# Designing a minibinder against a cupin domain

A tryptophan, lying on a beta strand beside a phenylalanine, was the landmark of this site. It belonged to our target, an (S)-ureidoglycine aminohydrolase cupin domain-containing protein. Every structure here was generated by a model, and every binding effect was predicted from those structures rather than measured.

Target sequence: MVARRTRSQVQVQASSAKAAMKIVVQRNPAEDVLKAKGVRSWPTWGCGVSKFPWTYQENETCYVLEGDVIVTPNGGEPVQIKAGDMATFPAGMSCTWDVKAPINKHYNFH

Starting minibinder, 89 residues long: QVVFVTLDILSVQFALDEEGKVLGQLIRVKGLKVLSTYNYVDDEGRPVIEATFKSKNDKTLRIIVDASLSLEEIAEKISRRIKEFLKSQ

Backbone model:
Amino acid sequence: MVARRTRSQVQVQASSAKAAMKIVVQRNPAEDVLKAKGVRSWPTWGCGVSKFPWTYQENETCYVLEGDVIVTPNGGEPVQIKAGDMATFPAGMSCTWDVKAPINKHYNFH
Amino acid sequence: QVVFVTLDILSVQFALDEEGKVLGQLIRVKGLKVLSTYNYVDDEGRPVIEATFKSKNDKTLRIIVDASLSLEEIAEKISRRIKEFLKSQ
């Protein structure tokens, strides 16, 4: 039945630590998903084409209204996020934002 | 470069380019809801931060600050405007 609990527990913890530093993207969520979360009542932020570092102090979920950005976690793979995408950034992650087209997004910290 | 400026009712995390120009910021504030922040260049070619806040009484404060000022000056100007606004509630 459960003969190797010690080994699987070690692997689970290591995997969980790495997964906590990943950006989660949901492409084009339906409006009822946005309504259920209250997305359109969240504050907005925007800027022009630019490239800058960022560090998340809290988890952030955002919904991109306009724009195109490539977000690269330090030591991680680049992730493209575009208009219509919802993304969640984990607390503690440092990254680079490479804004390819002027961006406007709703955001919420949790 | 990421820089934090913290005052009594306000903290701002700034994102800067290599030359120290403000490219973005996150504003956290006591007593108000942040509605929006925007970084753009105005009609006179000056970089600005435009921030809009809402009070519990559903009143709106809009602040436009010269983004070429020092980070401390930017945060202090925002804080002063917010404190005055909260007093008028």
């Amino acid at each position: 039945m459960v003969a190797r609990r010690t080994r699987s527990q070690v692997q689970v913890q290591a995997s969980s630590a790495k997964a906590a530093m990943k950006i989660v993207v949901q492409r084009n969520p339906a409006e009822d998903v946005l309504k259920a979360k209250g997305v359109r009542s969240w504050p907005t932020w925007g800027c022009g084409v630019s490239k800058f570092p960022w560090t998340y102090q809290e988890n952030e979920t955002c919904y991109v209204l306009e724009g195109d950005v490539i977000v690269t976690p330090n030591g991680g793979e680049p992730v493209q996020i575009k208009a219509g995408d919802m993304a969640t950034f984990p607390a503690g992650m440092s990254c680079t934002w490479d804004v390819k087209a002027p961006i406007n997004k709703h955001y919420n910290f949790h | 470069q990421v820089v934090f400026v913290t005052l009594d009712i306000l903290s701002v995390q700034f994102a800067l380019d290599e030359e120290g120009k403000v490219l973005g910021q996150l504003i956290r504030v006591k007593g108000l809801k942040v509605l929006s922040t925007y970084n753009y260049v105005d009609d006179e070619g000056r970089p600005v931060i435009e921030a809009t806040f809402k009070s519990k009484n559903d009143k709106t404060l809009r602040i436009i600050v010269d983004a070429s000022l020092s980070l401390e000056e930017i945060a202090e100007k925002i804080s002063r405007r917010i404190k005055e606004f909260l007093k008028s509630q």

In the starting model, the binder's first three strands covered that tryptophan, Trp54, along with target Phe52 and Phe109. Its fourth strand paired with the target's backbone at Thr44 and Gly46. Each step made one or two swaps in the running best binder.

1. We began with Leu26Met + Leu71Val. Binder Leu26, on the third strand, rested against target Trp54 and Phe109, while Leu71, in the helix, had no steady contact. With these swaps, the model suggested, the binder might well bind far more avidly, and both were kept. Met26 also reached target Tyr107, while binder Leu23 left target Ser50. Flexible methionine can fit among aromatic rings, but neither swap could be credited alone.

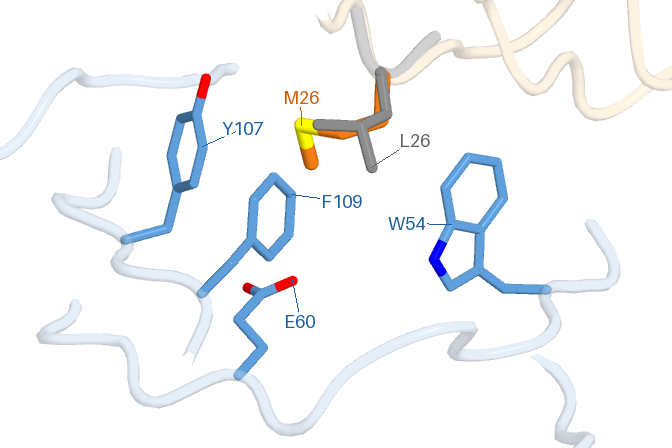
Leu26Met is shown with the old side chain gray, the new one orange, and target Trp54, Glu60, Tyr107 and Phe109 blue. These views use one predicted model apiece and draw its polar contacts as dashes; only those that persist from model to model count as bonds in the text.

2. Next came Phe4Leu + Gln13Met. On the binder's first strand, Phe4 touched target Gln57; on its second, Gln13 lay against Trp54 and hydrogen-bonded to the Thr55 backbone. The pair sharply weakened predicted affinity and was dropped. The binder could no longer be placed with confidence. Methionine cannot replace glutamine's hydrogen bond, which offered one possible reason.

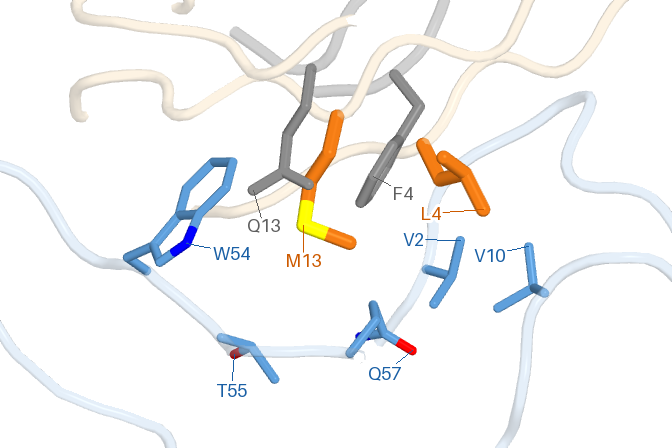
Gln13Met + Phe4Leu is shown with target Trp54, Thr55 and Gln57.

3. Val34Glu changed a fourth-strand residue that only grazed target Pro43 and Tyr107. Under this variant, interaction was predicted to be disfavoured, so valine stayed. Glutamate grazed the same residues, and binder Thr37 gained contact with target Trp45. The contacts did not explain the loss, though glutamate generally suits strands less well than valine.

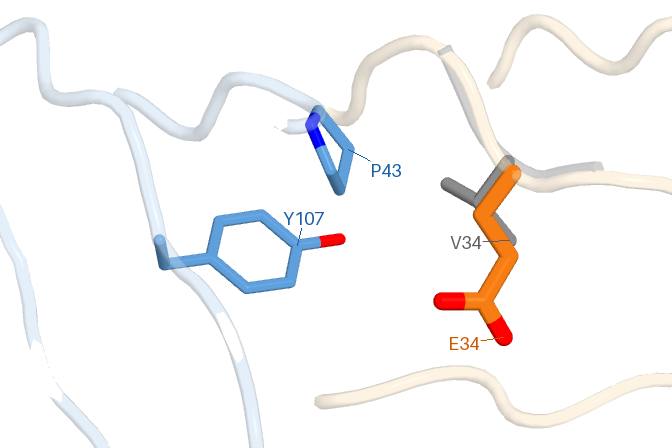
Val34Glu appears beside target Pro43 and Tyr107.

4. The binder was then changed by Asp8Gly + Asp58Gly, in a loop and the sixth strand, where neither aspartate had a steady target contact. What followed was a predicted enhancement of binding, and both swaps were carried forward. The glycines made no lasting contact either, although binder Asn39 gained a hydrogen bond to target Trp45. The benefit was presumably indirect, through backbone freedom or reduced negative charge.

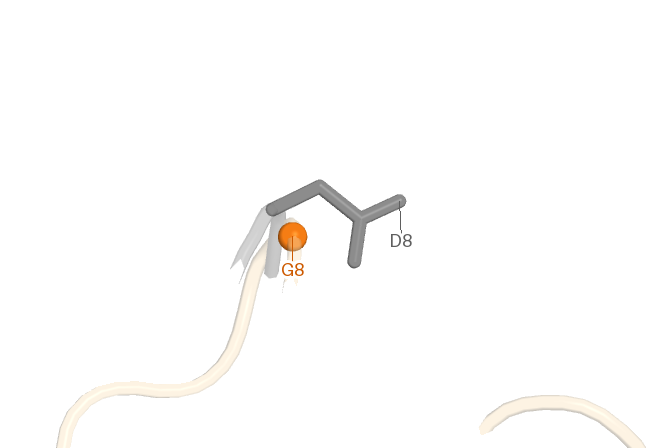
Asp8Gly is shown, with no target residue close enough to draw.

5. Ser68Glu put a charge on a binder loop residue with no steady partner on the target. The variant was predicted to perform on par with the running best and was set aside. Glutamate found no partner either, which probably explained the indifference.

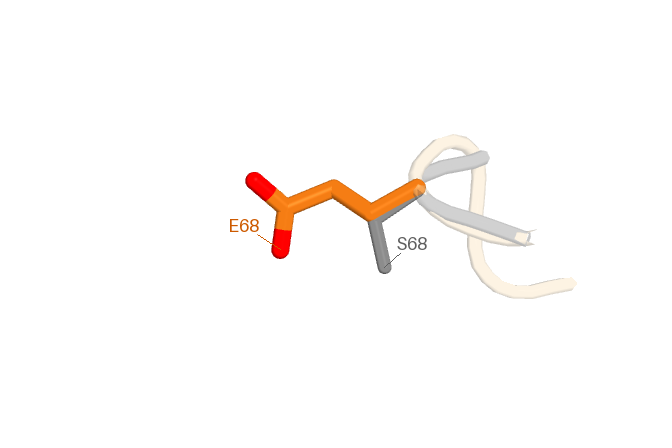
Ser68Glu is shown, with the target too distant to draw.

6. Gln25Ala + Met26Trp altered the third strand, where Gln25 brushed target Trp45 and Trp54, and Met26 lay among Trp54, Tyr107 and Phe109. With these swaps, the binder was expected to bind less avidly, and neither was kept. Ala25 made a backbone hydrogen bond to target Trp45. Trp26 met Trp45, Phe52 and Trp54 but gave up Tyr107 and Phe109, so its rigid ring may have fitted poorly in methionine's place.

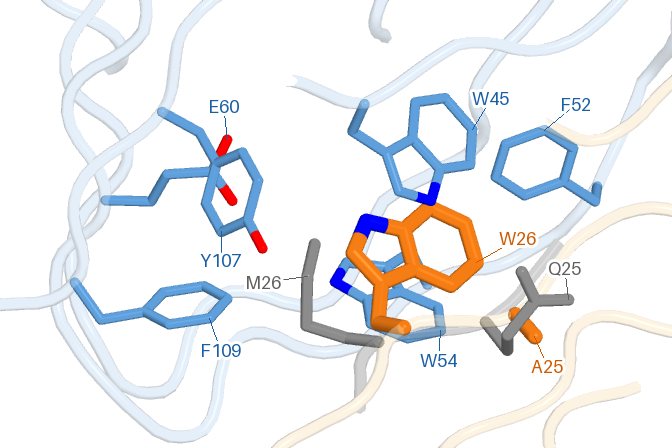
Met26Trp + Gln25Ala appears among target Trp45, Phe52, Trp54, Tyr107 and Phe109.

7. In Ala15Lys + Thr37Ile, the second-strand alanine had nestled against target Phe52 and Trp54, and the fourth-strand threonine had paired with the backbone of Thr44 and Gly46. The swaps greatly weakened computed affinity and were discarded. No reliable binding arrangement emerged. A long, charged lysine might have crowded the aromatic rings, though isoleucine could have contributed.

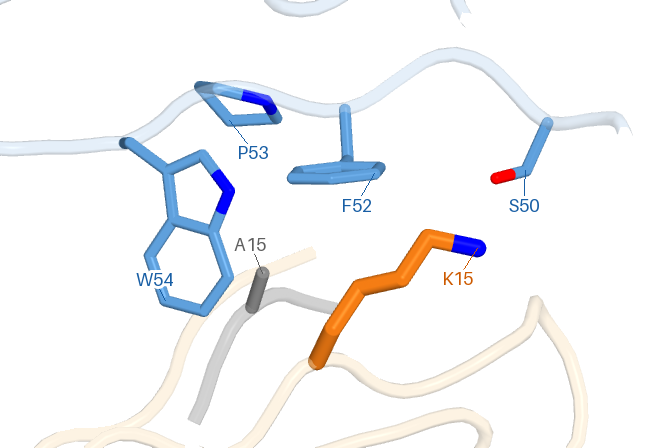
Ala15Lys is shown with target Ser50, Phe52, Pro53 and Trp54.

8. Arg28Asn replaced a third-strand arginine that formed a salt bridge with target Glu58 and leaned on Phe109. Under this variant, the modelled interaction was disfavoured, so arginine remained. Asparagine held neither contact, most likely because it lacked both the charge and the reach.

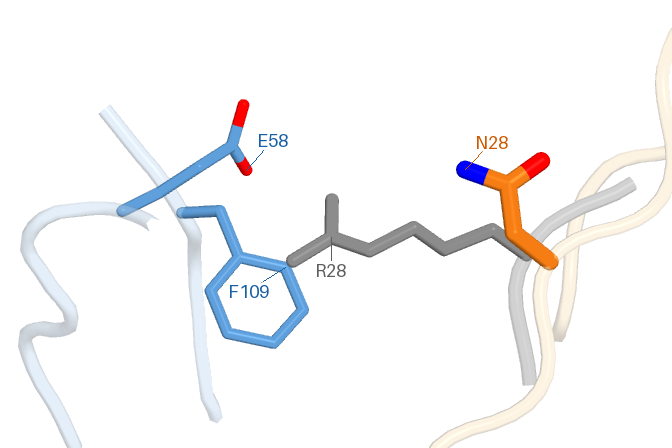
Arg28Asn appears beside target Glu58 and Phe109.

9. The binder was changed by Gly24Ala, at a third-strand position without a steady contact. Predicted binding was enhanced, and this became the running best. The new methyl group met target Phe52. Binder Gln25, Met26 and Thr37 all gained contacts with target Trp45, although Asn39 lost its hydrogen bond there. Alanine plausibly filled a small gap and steadied the strand.

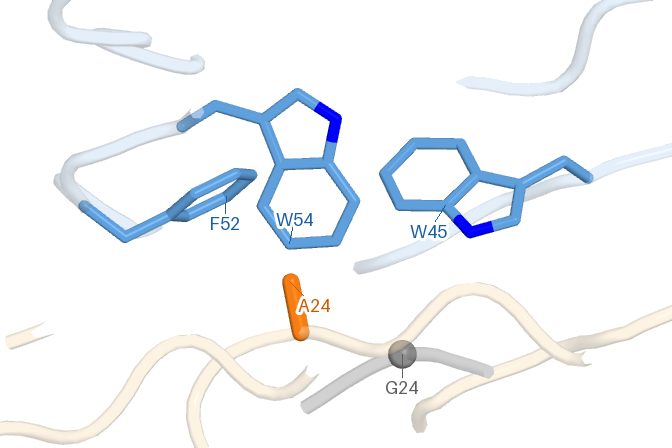
Gly24Ala is shown with target Trp45, Phe52 and Trp54.

10. Ala24Gln + Val34Leu enlarged both the alanine against target Phe52 and the valine skimming Pro43 and Tyr107. The variant performed far worse than the running best in the prediction and was dropped. Leu34 still only skimmed its neighbours. Gln24 touched Phe52 and Trp45, but binder Gln25, Met26 and Thr37 all lost their contacts with Trp45, suggesting that the longer side chain got in their way.

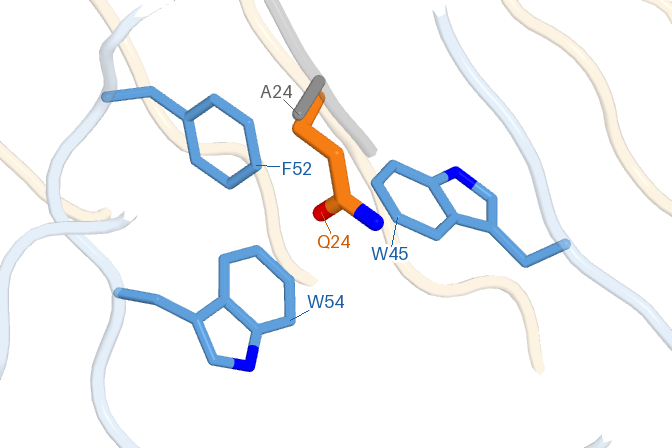
Ala24Gln is shown with target Trp45, Phe52 and Trp54.

11. Then came Phe4Leu + Tyr38Pro. Binder Phe4 by now paired with the backbone of target Thr6 and touched Ser8 and Gln57; fourth-strand Tyr38 hydrogen-bonded to target Thr44 and Asn104 and covered Trp45 and Gly46. With these swaps, the binder was predicted to bind much as before, and they were not adopted. Both positions lost most or all of their contacts. New hydrogen bonds, from binder Gln13 to target Gln57 and binder Ser36 to target Thr44, may have compensated. Tolerance of Phe4Leu here cast suspicion on Gln13Met in step 2.

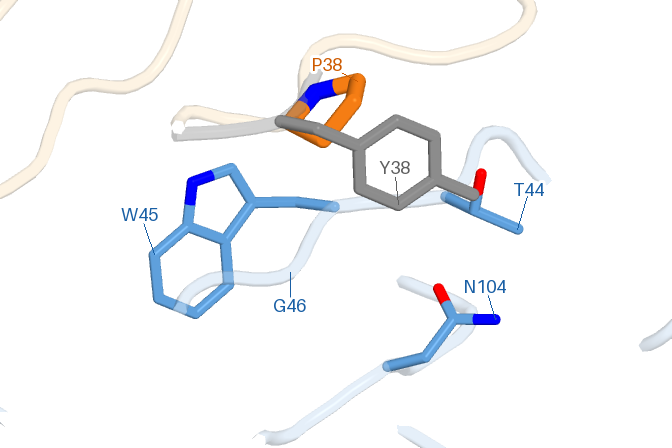
Tyr38Pro appears with target Thr44, Trp45, Gly46 and Asn104.

12. Glu76Leu + Lys83Trp changed helix residues that touched target Ala3 and Met1, respectively. The pair left predicted affinity about as it was and was not kept. Both contacts disappeared, so these touches at the start of the target chain probably contributed little.

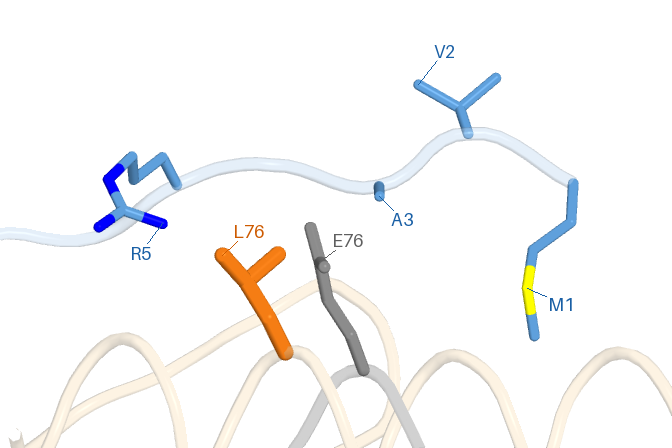
Glu76Leu is shown with target Met1, Val2, Ala3 and Arg5.

13. Ser11Lys + Met26Leu changed a second-strand serine with no steady contact and the methionine lying against target Trp45, Trp54, Tyr107 and Phe109. Interaction was predicted to be essentially unaffected, and the running best stood. Lys11 found no partner, and Leu26 kept all but Trp45, which binder Ala24 picked up as the binder shifted. Either hydrophobic side chain seemed adequate at position 26.

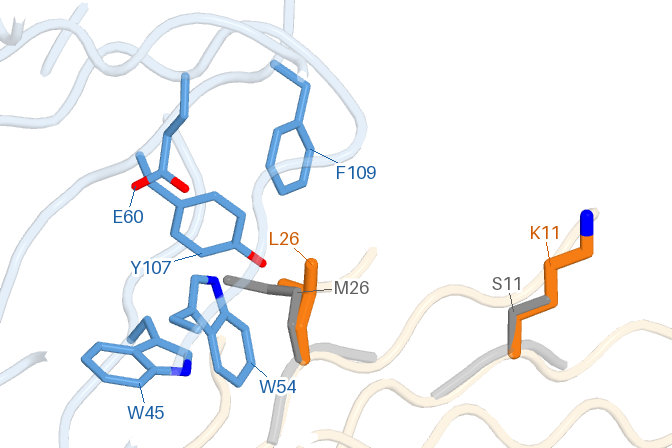
Met26Leu + Ser11Lys appears with target Trp45, Trp54, Tyr107 and Phe109.

14. The binder was changed by Lys21Arg + Val71Leu. Its loop lysine had no steady contact, and its helix valine just brushed target Arg5. No net effect on computed binding followed, and neither swap was retained. Neither new residue engaged the target. Leucine had now been restored at 26 and at 71 separately without evident cost, leaving the large gain of step 1 unexplained.

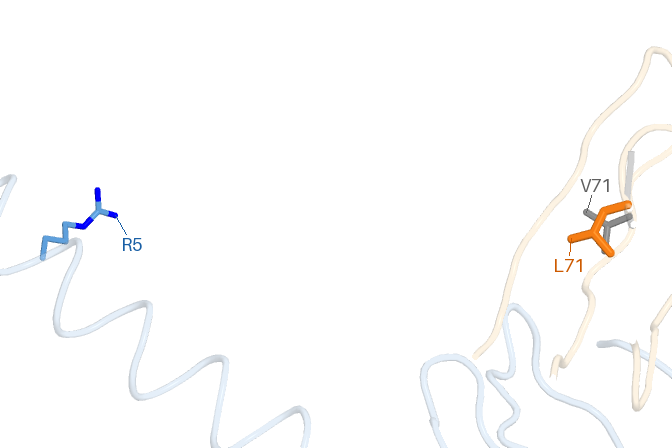
Val71Leu is shown near target Arg5.

15. In Phe14Trp + Asn39His, the second-strand phenylalanine had lightly touched target Trp54, and the fourth-strand asparagine had paired with the Gly46 backbone. The variant was modelled as on par with the running best and was passed over. Trp14 remained peripheral. His39 extended the pairing to target Gly48, perhaps offset by binder Thr37 losing target Trp45.

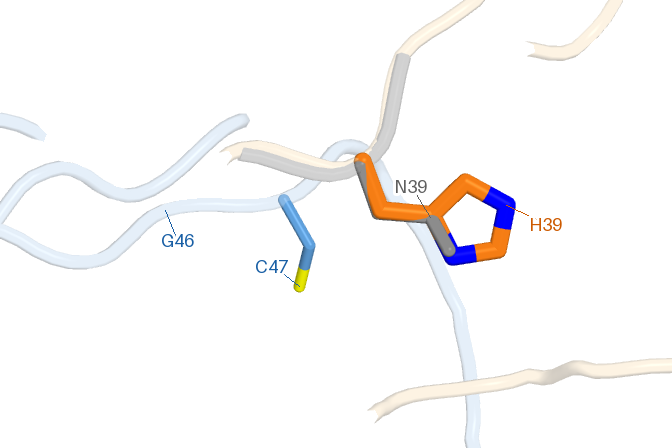
Asn39His appears beside target Gly46 and Cys47.

16. Phe4Tyr + Ala24Glu revisited the phenylalanine beside target Thr6, Ser8 and Gln57 and the alanine against Phe52. With these swaps, the binder was expected to bind far less avidly, and both were rejected. Tyr4 kept only Gln57, while Glu24 pressed against target Trp45, Cys47 and Phe52. A larger, charged group in that nonpolar space was the likelier cause, echoing glutamine's bulk in step 10.

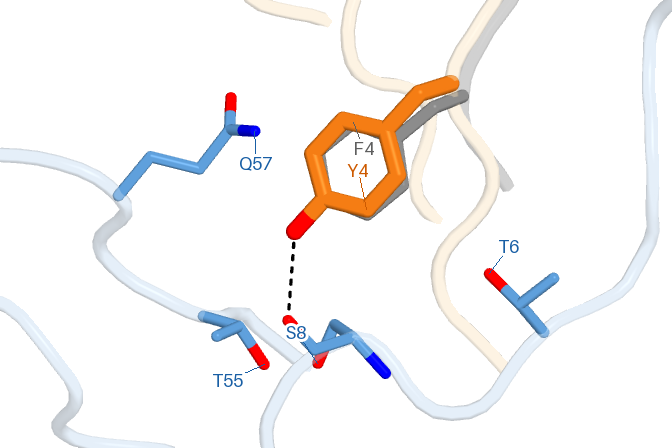
Phe4Tyr is shown with target Thr6, Ser8, Thr55 and Gln57.

17. Gln13Phe replaced only the glutamine that lay on target Trp54 and bonded to the Thr55 backbone. It weakened predicted affinity, so glutamine stayed. The ring touched target Trp54 and Gln57, but the hydrogen bond vanished, the binder shifted, and its Phe4 lost Gln57. As with methionine earlier, nonpolar bulk seemed a poor substitute for a well-placed amide.

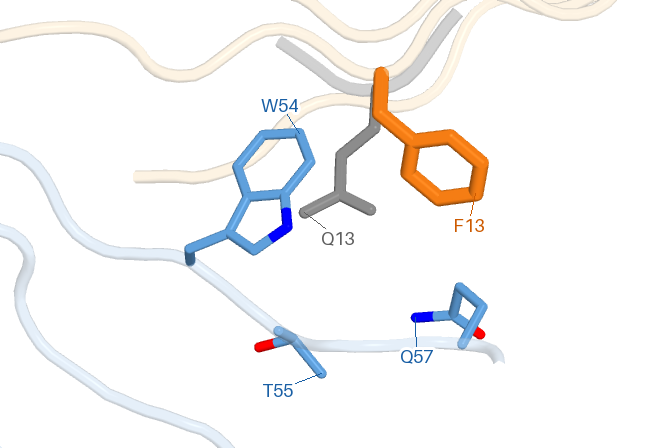
Gln13Phe appears with target Trp54, Thr55 and Gln57.

18. Phe4Tyr + Leu23Phe changed the residue along target Thr6, Ser8 and Gln57 and a third-strand leucine resting on Phe52. Under this variant, the modelled interaction was largely unaffected, and the running best stayed. Tyr4 hydrogen-bonded to Gln57 and Phe23 added target Ser50, but the binder shifted and lost some packing on Trp54 and Phe52. Gains and losses apparently balanced, and tyrosine's tolerance further implicated Ala24Glu in step 16.

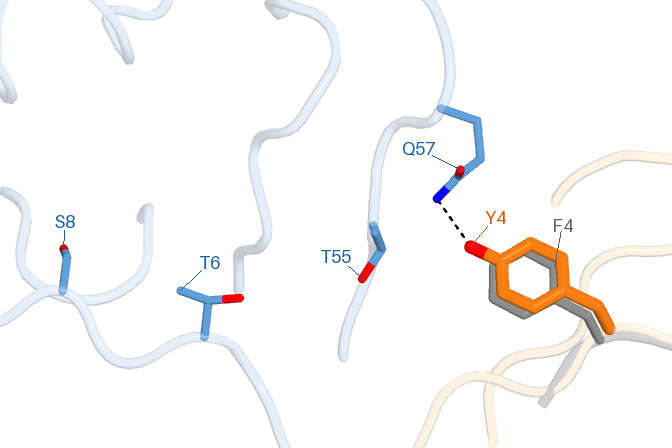
Phe4Tyr appears alongside target Thr6, Ser8, Thr55 and Gln57.

19. The binder was changed by Gln1Met + Met26Leu. Its Gln1 grazed target Pro53, and Met26 touched Trp45, Trp54, Tyr107 and Phe109. What followed was no net change in predicted binding, and the pair was left out. The new methionine stayed marginal, and Leu26 again ceded Trp45 to binder Ala24, a trade that appeared to cost little.

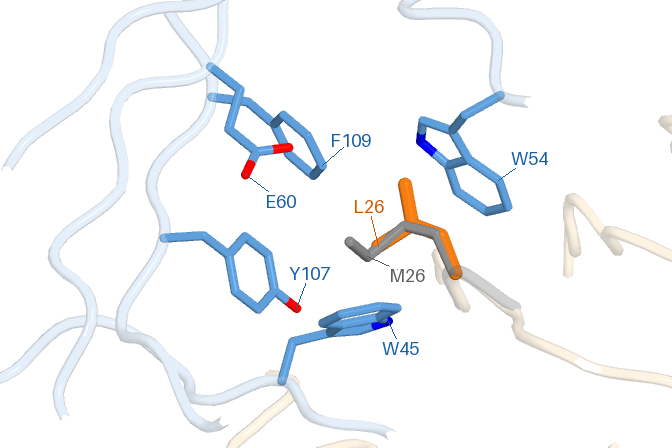
Met26Leu is shown with target Trp45, Trp54, Glu60, Tyr107 and Phe109.

The best design overall was the one from step 9. It carried Asp8Gly + Gly24Ala + Leu26Met + Asp58Gly + Leu71Val, had a confidently modelled interface, and was predicted to bind far better than the start.

Final sequence: QVVFVTLGILSVQFALDEEGKVLAQMIRVKGLKVLSTYNYVDDEGRPVIEATFKSKNGKTLRIIVDASLSVEEIAEKISRRIKEFLKSQ

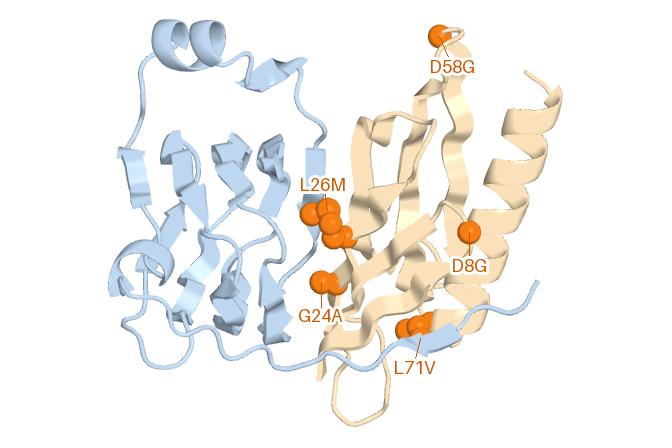
The final complex is shown with the target pale blue, the binder pale orange, and side chains that differ from the start as orange spheres.

So what did this target want? The predictions favoured a closely fitted nonpolar sheet over its aromatic residues. On the binder, that meant alanine at 15 and 24 against target Phe52, and methionine or leucine at 26 among Trp54, Tyr107 and Phe109. They also favoured two polar anchors: binder Gln13 bonding to the target's Thr55 backbone, and binder Arg28 pairing with Glu58. Binder residues 35, 37 and 39 supplied backbone pairing with target Thr44 and Gly46, while the helix contacts tested and positions 4 and 38 seemed more forgiving.

The predictions argued against removing either anchor, placing glutamate at 34, or putting a long polar side chain at 24. Lysine at 15 and tryptophan at 26 also looked unwelcome, though each was seen only once, alongside another swap. Around these rings, the models favoured side chains that fitted the available space and left their neighbours' contacts intact.